The target is the PsbP C-terminal domain-containing protein from Rhodospirillaceae bacterium, and this is the target sequence: MKTFCQHVSGAVRSGVVCIMAFLYAYSAFAGTDEHKTGTHSPPEGRNAPSVPTLDAVFARSGFGYSIRYPVVWTMERGQGYAVVFGGKQGTEDAFVTVSLDNRLSPRPGEPERGAAALAARYAQEIRARGTGSQVEPPVPFLYKKDGVLLEGRQMVATFDGKTERMQQWAIFVPRRSGTVVHVWIFSASVADFNAALPVARAMLDSWRIAGTD
The binder is a minibinder of 94 residues, and its starting sequence is: MSKEKLLDEIDDLSFAIPQVSRMIELYNIVKNAKTKEERESYFKWFEDTLKDFKEHIKGAKKDSKENKELHKVFDAMEKEMKKRYKELKKLVSQ

Modelled complex:
């Protein structure tokens, strides 16, 4: 099984660029709205999308967040703070991922800082993959949980993967001071994206960024 | 110490090092700034980075309560960055 680290050559110099390049290959797109806690509901009476119970937890104080995920999914640590949750092999989710990483704001000299700067850079890196790559300009994303309000960015990208067209929903949420940014990316093939979206939203709903204490 | 615990501690330190490097870079930019606007903007950035660094090492220390040497390294980093913060705050207030 290949890791995300195998998608990036050893020539990458910037931690920002390196981590972003590692996450490119596993894209997905989410809806236009920021995710709302408690409003996600499948159609009545039938087949809530096969969302397994989120019965596993990833949490470490140094990472600055916790997130729940299905225990039947894999959790792999990447380089540094990169974490990839992958769907169970042999199921509909086999090629679905949700990943998290912690990034510093770009170095001085950038016109923007924090989540906006990282989102803009990621969008640029996707566009640079070639004419088959498309990304809408990043738009606001509001993280609002437990009295904590953080202003981030979200974006949707599509691009050609190795064997199929991929779609990503990428969300950039800064800590309160804005120099550390949490990057959450849901990735699936275009064909599987909508079917996997309910699991990704449930995981996003469970994501708790450490507050002021 | 388990292999996983050691790798976690290395990762925590490895994240703190770029934060310190960023603060050193910003310290030099603030000292050499030619305009008031530039100086105040980059000083704010230094302050924000220091706050995030302190938050990071607080969490890393919770995860590694028994590793006193790691705590000493984080404390030394913090002490040096606070010293530079005081120097910059004095400079900016002039």
């Amino acid at each position: 099984m290949k890791t995300f680290c195998q998608h990036v050559s050893g020539a990458v110099r910037s931690g920002v660029v390196c981590i972003m390049a590692f996450l490119y290959a596993y894209s997905a797109f989410a809806g236009t709205d920021e995710h709302k806690t408690g409003t996600h509901s499948p159609p009545e009476g039938r087949n809530a999308p096969s969302v397994p119970t989120l019965d596993a937890v990833f949490a470490r104080s140094g990472f600055g967040y916790s997130i729940r995920y299905p225990v039947v999914w894999t959790m792999e640590r990447g380089q540094g703070y990169a974490v990839v949750f992958g769907g169970k092999q042999g199921t509909e989710d086999a090629f679905v991922t949700v990943s998290l990483d912690n990034r510093l704001s770009p170095r001085p000299g950038e016109p923007e800082r924090g989540a906006a700067a990282l989102a803009a850079r990621y969008a640029q890196e996707i566009r640079a993959r070639g004419t088959g790559s498309q990304v809408e300009p990043p738009v606001p994303f509001l993280y609002k949980k437990d009295g904590v309000l953080l202003e981030g960015r979200q974006m949707v990208a599509t691009f050609d993967g190795k064997t199929e067209r991929m779609q990503q929903w990428a969300i950039f949420v800064p800590r309160r001071s804005g120099t550390v940014v949490h990057v959450w990316i849901f990735s699936a093939s275009v064909a599987d994206f909508n079917a996997a979206l309910p699991v990704a939203r449930a995981m996003l709903d469970s994501w708790r960024i450490a507050g002021t204490d | 110490m388990s292999k996983e615990k050691l790798l976690d501690e290395i990762d925590d330190l490895s994240f703190a090092i770029p934060q310190v490097s960023r603060m050193i870079e910003l310290y030099n930019i603030v000292k050499n700034a030619k305009t008031k606007e530039e100086r105040e903007s980059y000083f704010k950035w230094f302050e924000d980075t220091l706050k995030d660094f302190k938050e990071h090492i607080k969490g890393a220390k919770k995860d590694s309560k028994e590793n006193k040497e790691l705590h000493k390294v984080f404390d030394a980093m913090e002490k040096e960055m606070k010293k530079r913060y005081k120097e910059l705050k004095k400079l900016v207030s002039q």
Every structure here is a computed model, and every binding effect described is a computer's prediction, not a laboratory measurement.

True or false: with G59E, the binder is no longer predicted to bind the target as well as the parent, which for now is the starting design. True; it is predicted to bind less well. Gly59 sits on the binder's helix 2, where it just brushes the target's Ser61 and Gly62. Glu59 hydrogen-bonds to Ser61 through both its backbone and its side chain, and the binder's Glu4 gains a salt bridge to the target's Arg60. In exchange, His56 loses its hydrogen bond to the backbone of Gly62, and Lys62 lets go of Ser61. Perhaps a long charged side chain is simply too big for so tight a spot. The parent is unchanged.

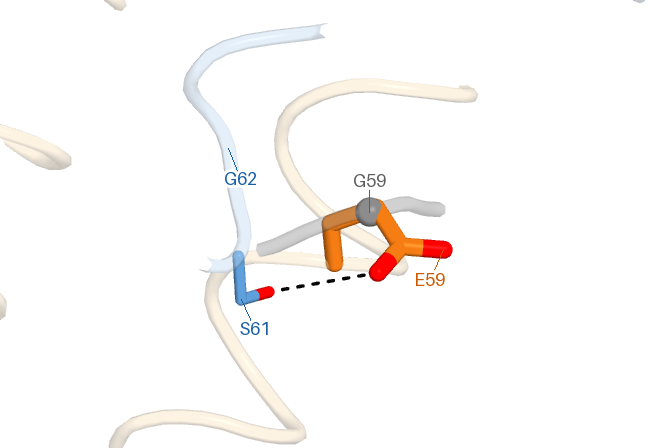
G59E, with the old side chain in gray, the new one in orange and the target's Ser61 and Gly62 in blue. Only one of the repeated predictions is pictured each time, with dashes for its possible hydrogen bonds; the text follows the consensus of the predictions, so the two can differ.

If P18E were the only difference from the parent, would predicted binding remain the same? No, it would be expected to decrease. Pro18, on helix 1 of the binder, hardly meets the target's Leu104. Glu18 lies against that leucine, and His56 picks up a hydrogen bond to the target's Tyr81. Elsewhere, Lys62 loses its contact with Ser61, and Asp63 its hydrogen bond to the backbone of Gly62. One plausible reason is that a charged side chain gains little from a greasy neighbor like leucine. The parent stays as it was.

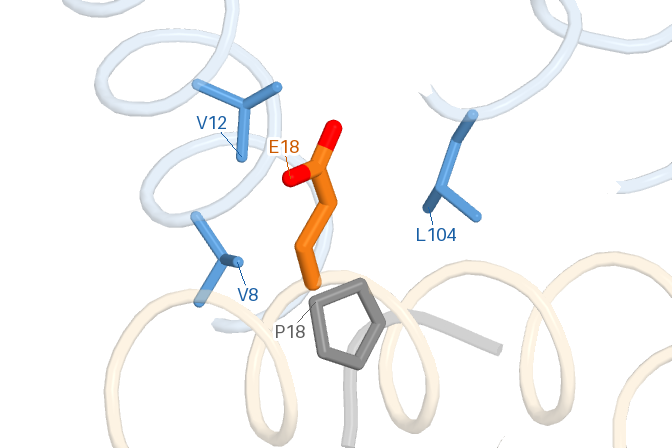
P18E beside the target's Val8, Val12 and Leu104.

Should D48Y go into the affinity-maturation round? No; it is predicted to undermine binding severely. Asp48 is on helix 2, against the target's Ser177. With Tyr48 the model finds no dependable placement for the binder, so there are no new contacts to read. Tyrosine is much larger than aspartate and carries no negative charge, and either change might be the trouble. The swap is dropped.

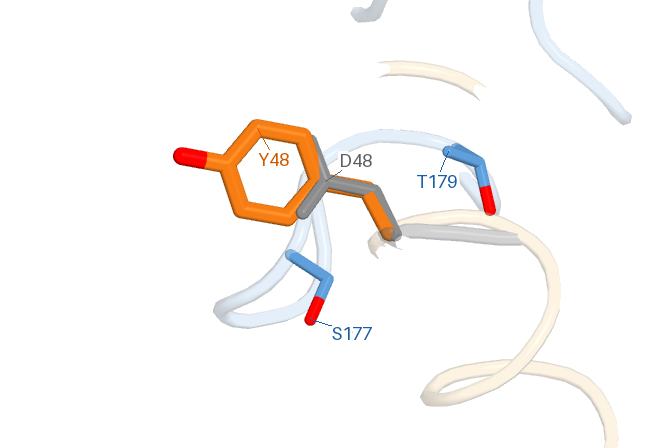
D48Y, laid onto the earlier design's pose, near the target's Ser177 and Thr179.

Does H56F improve predicted binding to the target? Yes, and by a large margin in the prediction. His56, on helix 2, hydrogen-bonds to the backbone of the target's Gly62 and rests against Tyr81. Phe56 gives up that hydrogen bond but covers both Gly62 and Tyr81. Around it, Asp11 gains a hydrogen bond to the backbone of Gly80 and Glu55 a salt bridge to Arg175, while Asp8 loses its packing against Arg60 and Asp63 a hydrogen bond to Ser61. The likely reason is that a greasy aromatic ring suits the ring of Tyr81 better than a more polar histidine does. H56F is carried forward, and the design that holds it is the new parent.

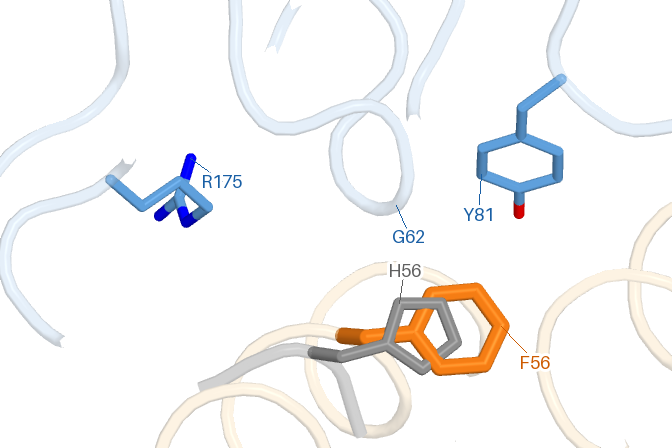
H56F with the target's Gly62, Tyr81 and Arg175.

True or false: with E25A, the binder is no longer predicted to bind the target as well as the parent. True; it is predicted to bind far less well. Glu25, on helix 1, forms a salt bridge with the target's Arg107 and lies along Pro108. Ala25 keeps no steady contact with the target at all. Its neighbors slip too: Arg22 loses Arg107, Ile29 loses Pro108 and Trp45 loses Arg113. New contacts from Lys51 to the target's Asp213 and from Asp63 to Arg60 do not make up for this in the prediction. Alanine is probably too short to reach either partner. The parent is kept.

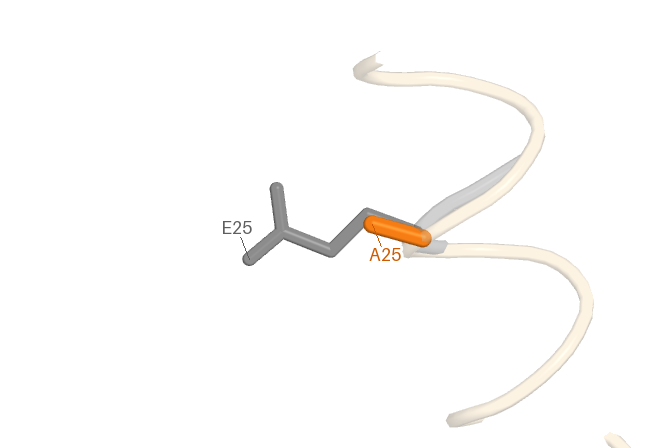
E25A, with the old binder laid onto the new pose and no target residue close enough to be drawn.

If E25Y and G59Q were the only differences from the parent, would predicted binding remain the same? No, it would be expected to decrease sharply. The parent's Glu25 holds Arg107 and Pro108, and its Gly59 only grazes Ser61 and Gly62. With Tyr25 and Gln59 together, the model no longer settles on a reliable pose. Both new side chains are bulkier than the old ones, which may be too much for these places, but the pair cannot show which swap does the harm. Neither is kept.

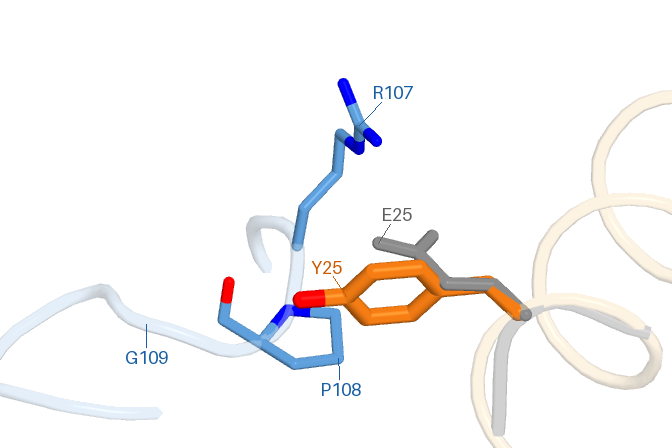
E25Y, laid onto the earlier design's pose, with the target's Arg107, Pro108 and Gly109.

Should T49L and F56N go into the affinity-maturation round? No; together they are predicted to undermine binding. Both positions are on helix 2. Thr49 barely reaches the target's Thr179, whereas Leu49 rests firmly on it. Phe56 covers Gly62 and Tyr81; Asn56 leaves them and hydrogen-bonds to Arg175 instead. Glu55 loses its salt bridge to that same arginine, and Asp52 a hydrogen bond to the backbone of Val180, though Asp63 regains one to Ser61. Losing the aromatic cover over Tyr81 may be what costs most, but the two swaps come as a pair, so this is not proven. The parent stands.

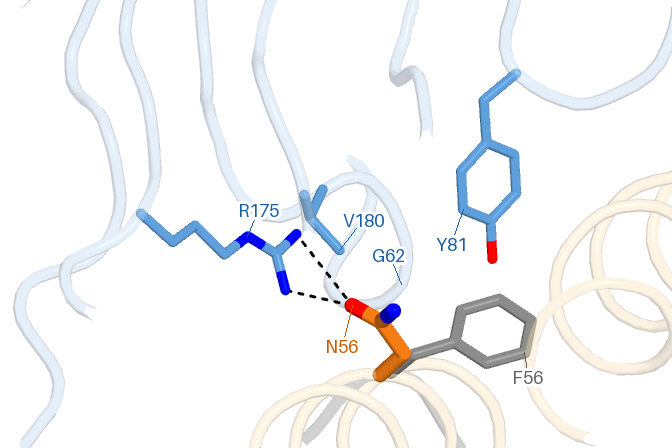
F56N with the target's Gly62, Tyr81, Arg175 and Val180.

Does the pair D11V and D12Y improve predicted binding to the target? Yes, the prediction improves. On helix 1, Asp11 has a salt bridge to the target's Arg77 and a hydrogen bond to the backbone of Gly80, and Asp12 has a hydrogen bond to Tyr81. Val11 trades those polar links for packing against Gly80 and Tyr81, and Tyr12 spreads over Gly62, Phe63 and Tyr81. Glu4 also gains a salt bridge to Arg60, and Phe15 reaches Leu104, while Tyr42 loses Pro108. Greasy and aromatic side chains probably match the rings of Phe63 and Tyr81 better than two acids do. Credit belongs to the pair, since neither swap is tried alone. Both join H56F in the new parent.

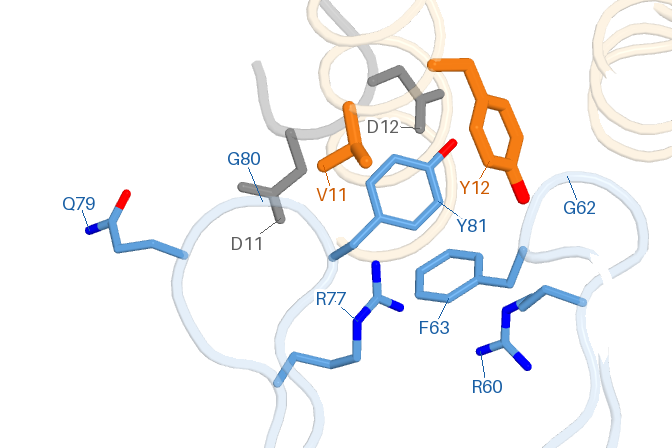
D11V and D12Y with the target's Arg60, Gly62, Phe63, Arg77, Gln79, Gly80 and Tyr81.

True or false: with D8L, the binder is no longer predicted to bind the target as well as the parent. True; it is predicted to bind far less well. Asp8, on helix 1, forms salt bridges with both Arg60 and Arg77 of the target. With Leu8 no trustworthy pose emerges. Leucine has no charge to offer two arginines, which is the likeliest explanation. The parent keeps its aspartate.

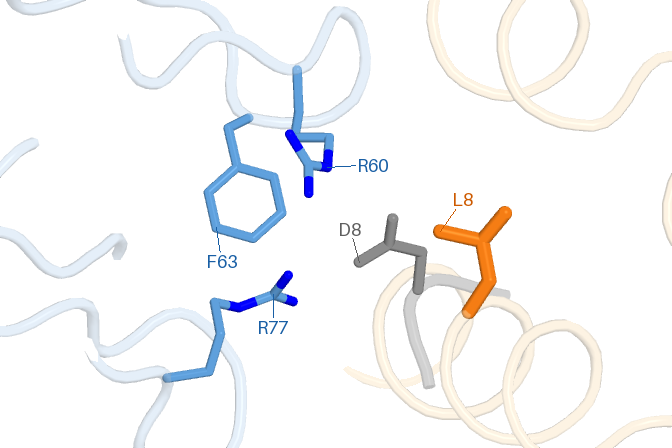
D8L, laid onto the earlier design's pose, with the target's Arg60, Phe63 and Arg77.

If F43Y were the only difference from the parent, would predicted binding remain the same? Yes, it would be expected to stay about the same. Position 43 is on helix 2, and neither Phe43 nor Tyr43 has a steady contact with the target. A swap that adds one hydroxyl group away from the interface has little to act on. It is not carried forward.

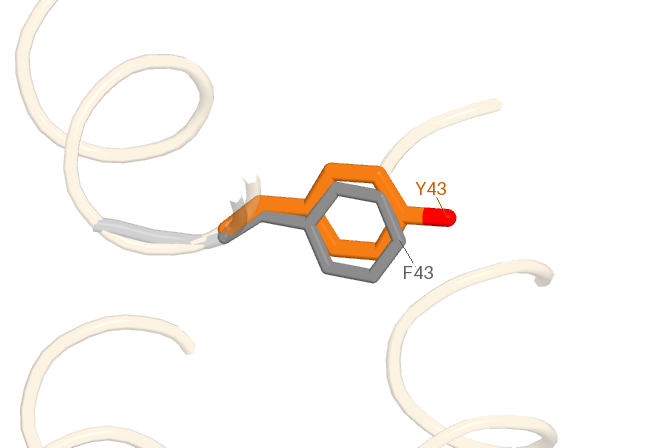
F43Y, with no target residue close enough to be drawn.

Should R22H and E25I go into the affinity-maturation round? Optional; predicted binding seems about the same. Arg22, on helix 1, hydrogen-bonds to the target's Ser105 and to the backbone of Ser105 and Pro106, and lies against Arg107, Pro108 and Thr179. His22 keeps the backbone bond to Ser105 and touches Ser105, Pro108 and Thr179. Ile25 gives up the salt bridge to Arg107 but still covers Pro108. That remaining cover may be why this pair holds up, although one swap could be masking the other. The parent keeps Arg22 and Glu25.

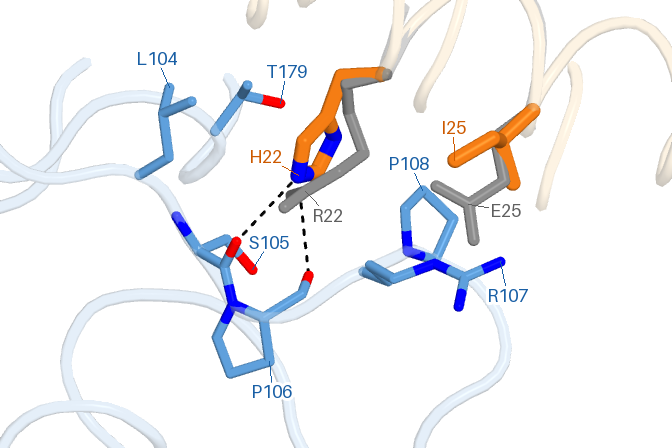
R22H and E25I with the target's Leu104, Ser105, Pro106, Arg107, Pro108 and Thr179.

Does the pair F15Q and T49H improve predicted binding to the target? No, it makes the prediction far worse. Phe15, on helix 1, nestles among the target's Tyr81, Asn102, Leu104 and Val180, and Thr49, on helix 2, hydrogen-bonds to Thr179. With Gln15 and His49 the model has no firm pose. Putting a polar glutamine among largely greasy neighbors is a likely cause, but T49H could share the blame. Both swaps are left out.

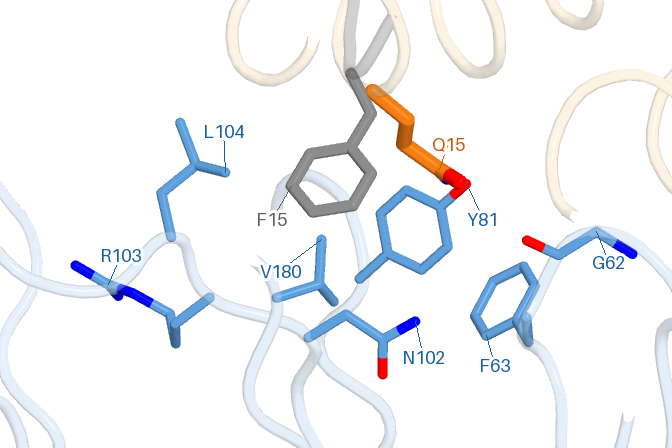
F15Q, laid onto the earlier design's pose, with the target's Gly62, Phe63, Tyr81, Asn102, Arg103, Leu104 and Val180.

True or false: with P18D, the binder is no longer predicted to bind the target as well as the parent. False; it is predicted to bind better now. Asp18 only skims Leu104, just as Pro18 does. The changes lie elsewhere: Tyr42 settles on Pro108, Asp48 forms a salt bridge with Arg113 and Asp52 meets Ser177, while Phe15 loses Asn102 and Arg22 a hydrogen bond to Ser105. The contacts at position 18 itself do not explain the gain. P18D is carried forward into a new parent, alongside H56F, D11V and D12Y.

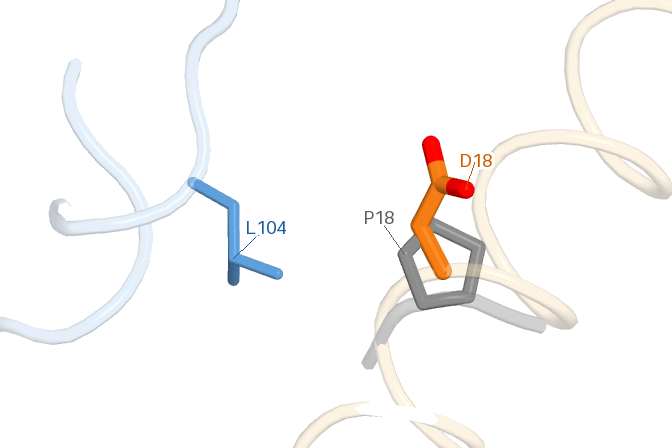
P18D with the target's Leu104.

If D18S and K51D were the only differences from the parent, would predicted binding remain the same? Yes, it would be expected to stay about the same. Ser18 skims Leu104 as Asp18 does, and on helix 2 Asp51 brushes Ser177 as Lys51 does. The one loss is Glu55's contact with Gly211. With such light contacts on both sides of the change, a small effect is unsurprising. The parent stays.

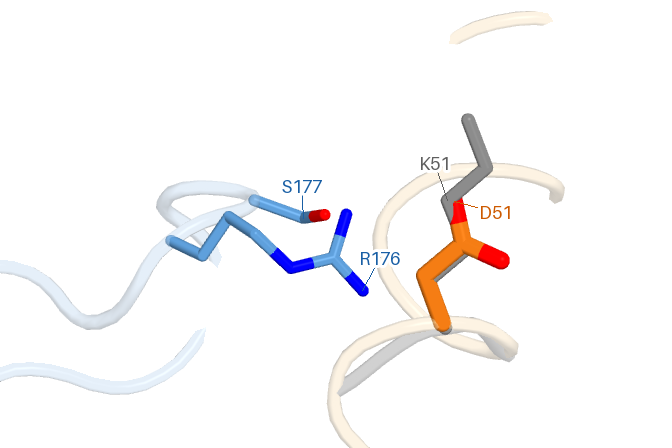
K51D with the target's Arg176 and Ser177.

Should E55L go into the affinity-maturation round? No; it is predicted to undermine binding. Glu55, on helix 2, makes a salt bridge with the target's Arg175 and rests on Gly211. Leu55 has neither, only a faint touch on Asp213, and Asp52 loses a hydrogen bond to the backbone of Val180. An uncharged side chain cannot pair with an arginine, which probably accounts for the drop. Glu55 remains.

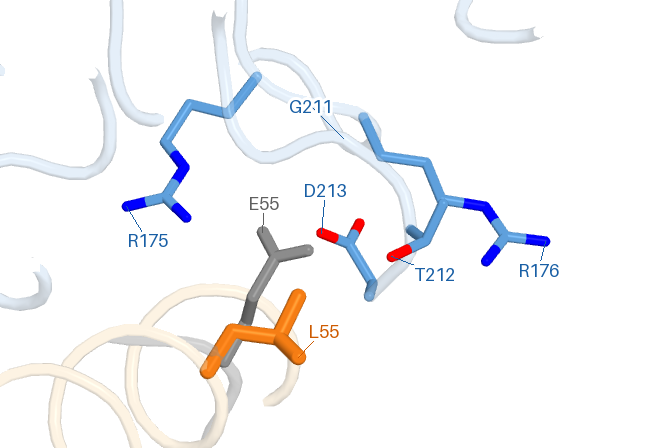
E55L with the target's Arg175, Arg176, Gly211, Thr212 and Asp213.

The overall best is therefore the parent that carries H56F, D11V, D12Y and P18D, predicted to bind far better than the starting design, and its sequence is: MSKEKLLDEIVYLSFAIDQVSRMIELYNIVKNAKTKEERESYFKWFEDTLKDFKEFIKGAKKDSKENKELHKVFDAMEKEMKKRYKELKKLVSQ

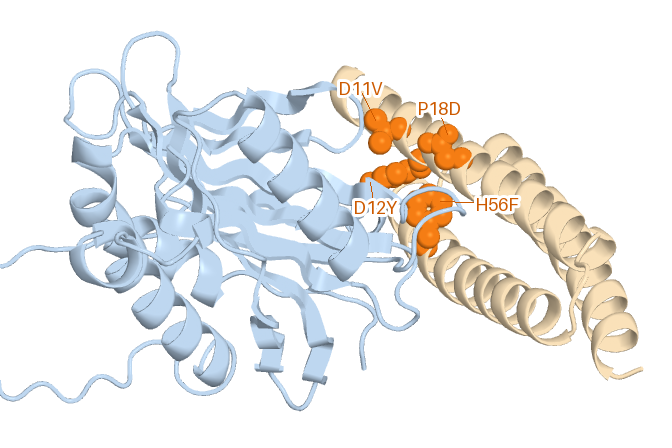
The whole final complex, with the target in pale blue, the binder in pale orange and the side chains that differ from the start as orange spheres.

So what does this target want from a binder? Around Gly62, Phe63 and Tyr81, the predictions favor greasy and aromatic side chains: Phe at 56, and Val at 11 with Tyr at 12, tested only as a pair. Phe15 appears to belong to the same patch, though its one replacement came with a second swap.

Around that patch the target is rich in arginine, and there the predictions favor acids. Asp8 faces Arg60 and Arg77, and Glu55 faces Arg175; leucine does badly at both. Asp48 pairs with Arg113 in the final model, and tyrosine fails there.

At Pro108, position 25 needs enough side chain to cover the proline. Glu does this and also meets Arg107; Ile seems to serve, though tested beside R22H; Ala falls short. Ile29, Tyr42 and Trp45 touch the same proline in the final model but are never varied.

Position 59 is best left as glycine: Glu lowers the prediction, and Gln appears only in a failed pair. At position 18, Asp is favored over Pro and Glu is not, for reasons the contacts leave open. What to avoid, then, is bulk at 59, lost charge opposite the arginines, and polar side chains where the rings of Phe63 and Tyr81 can be covered.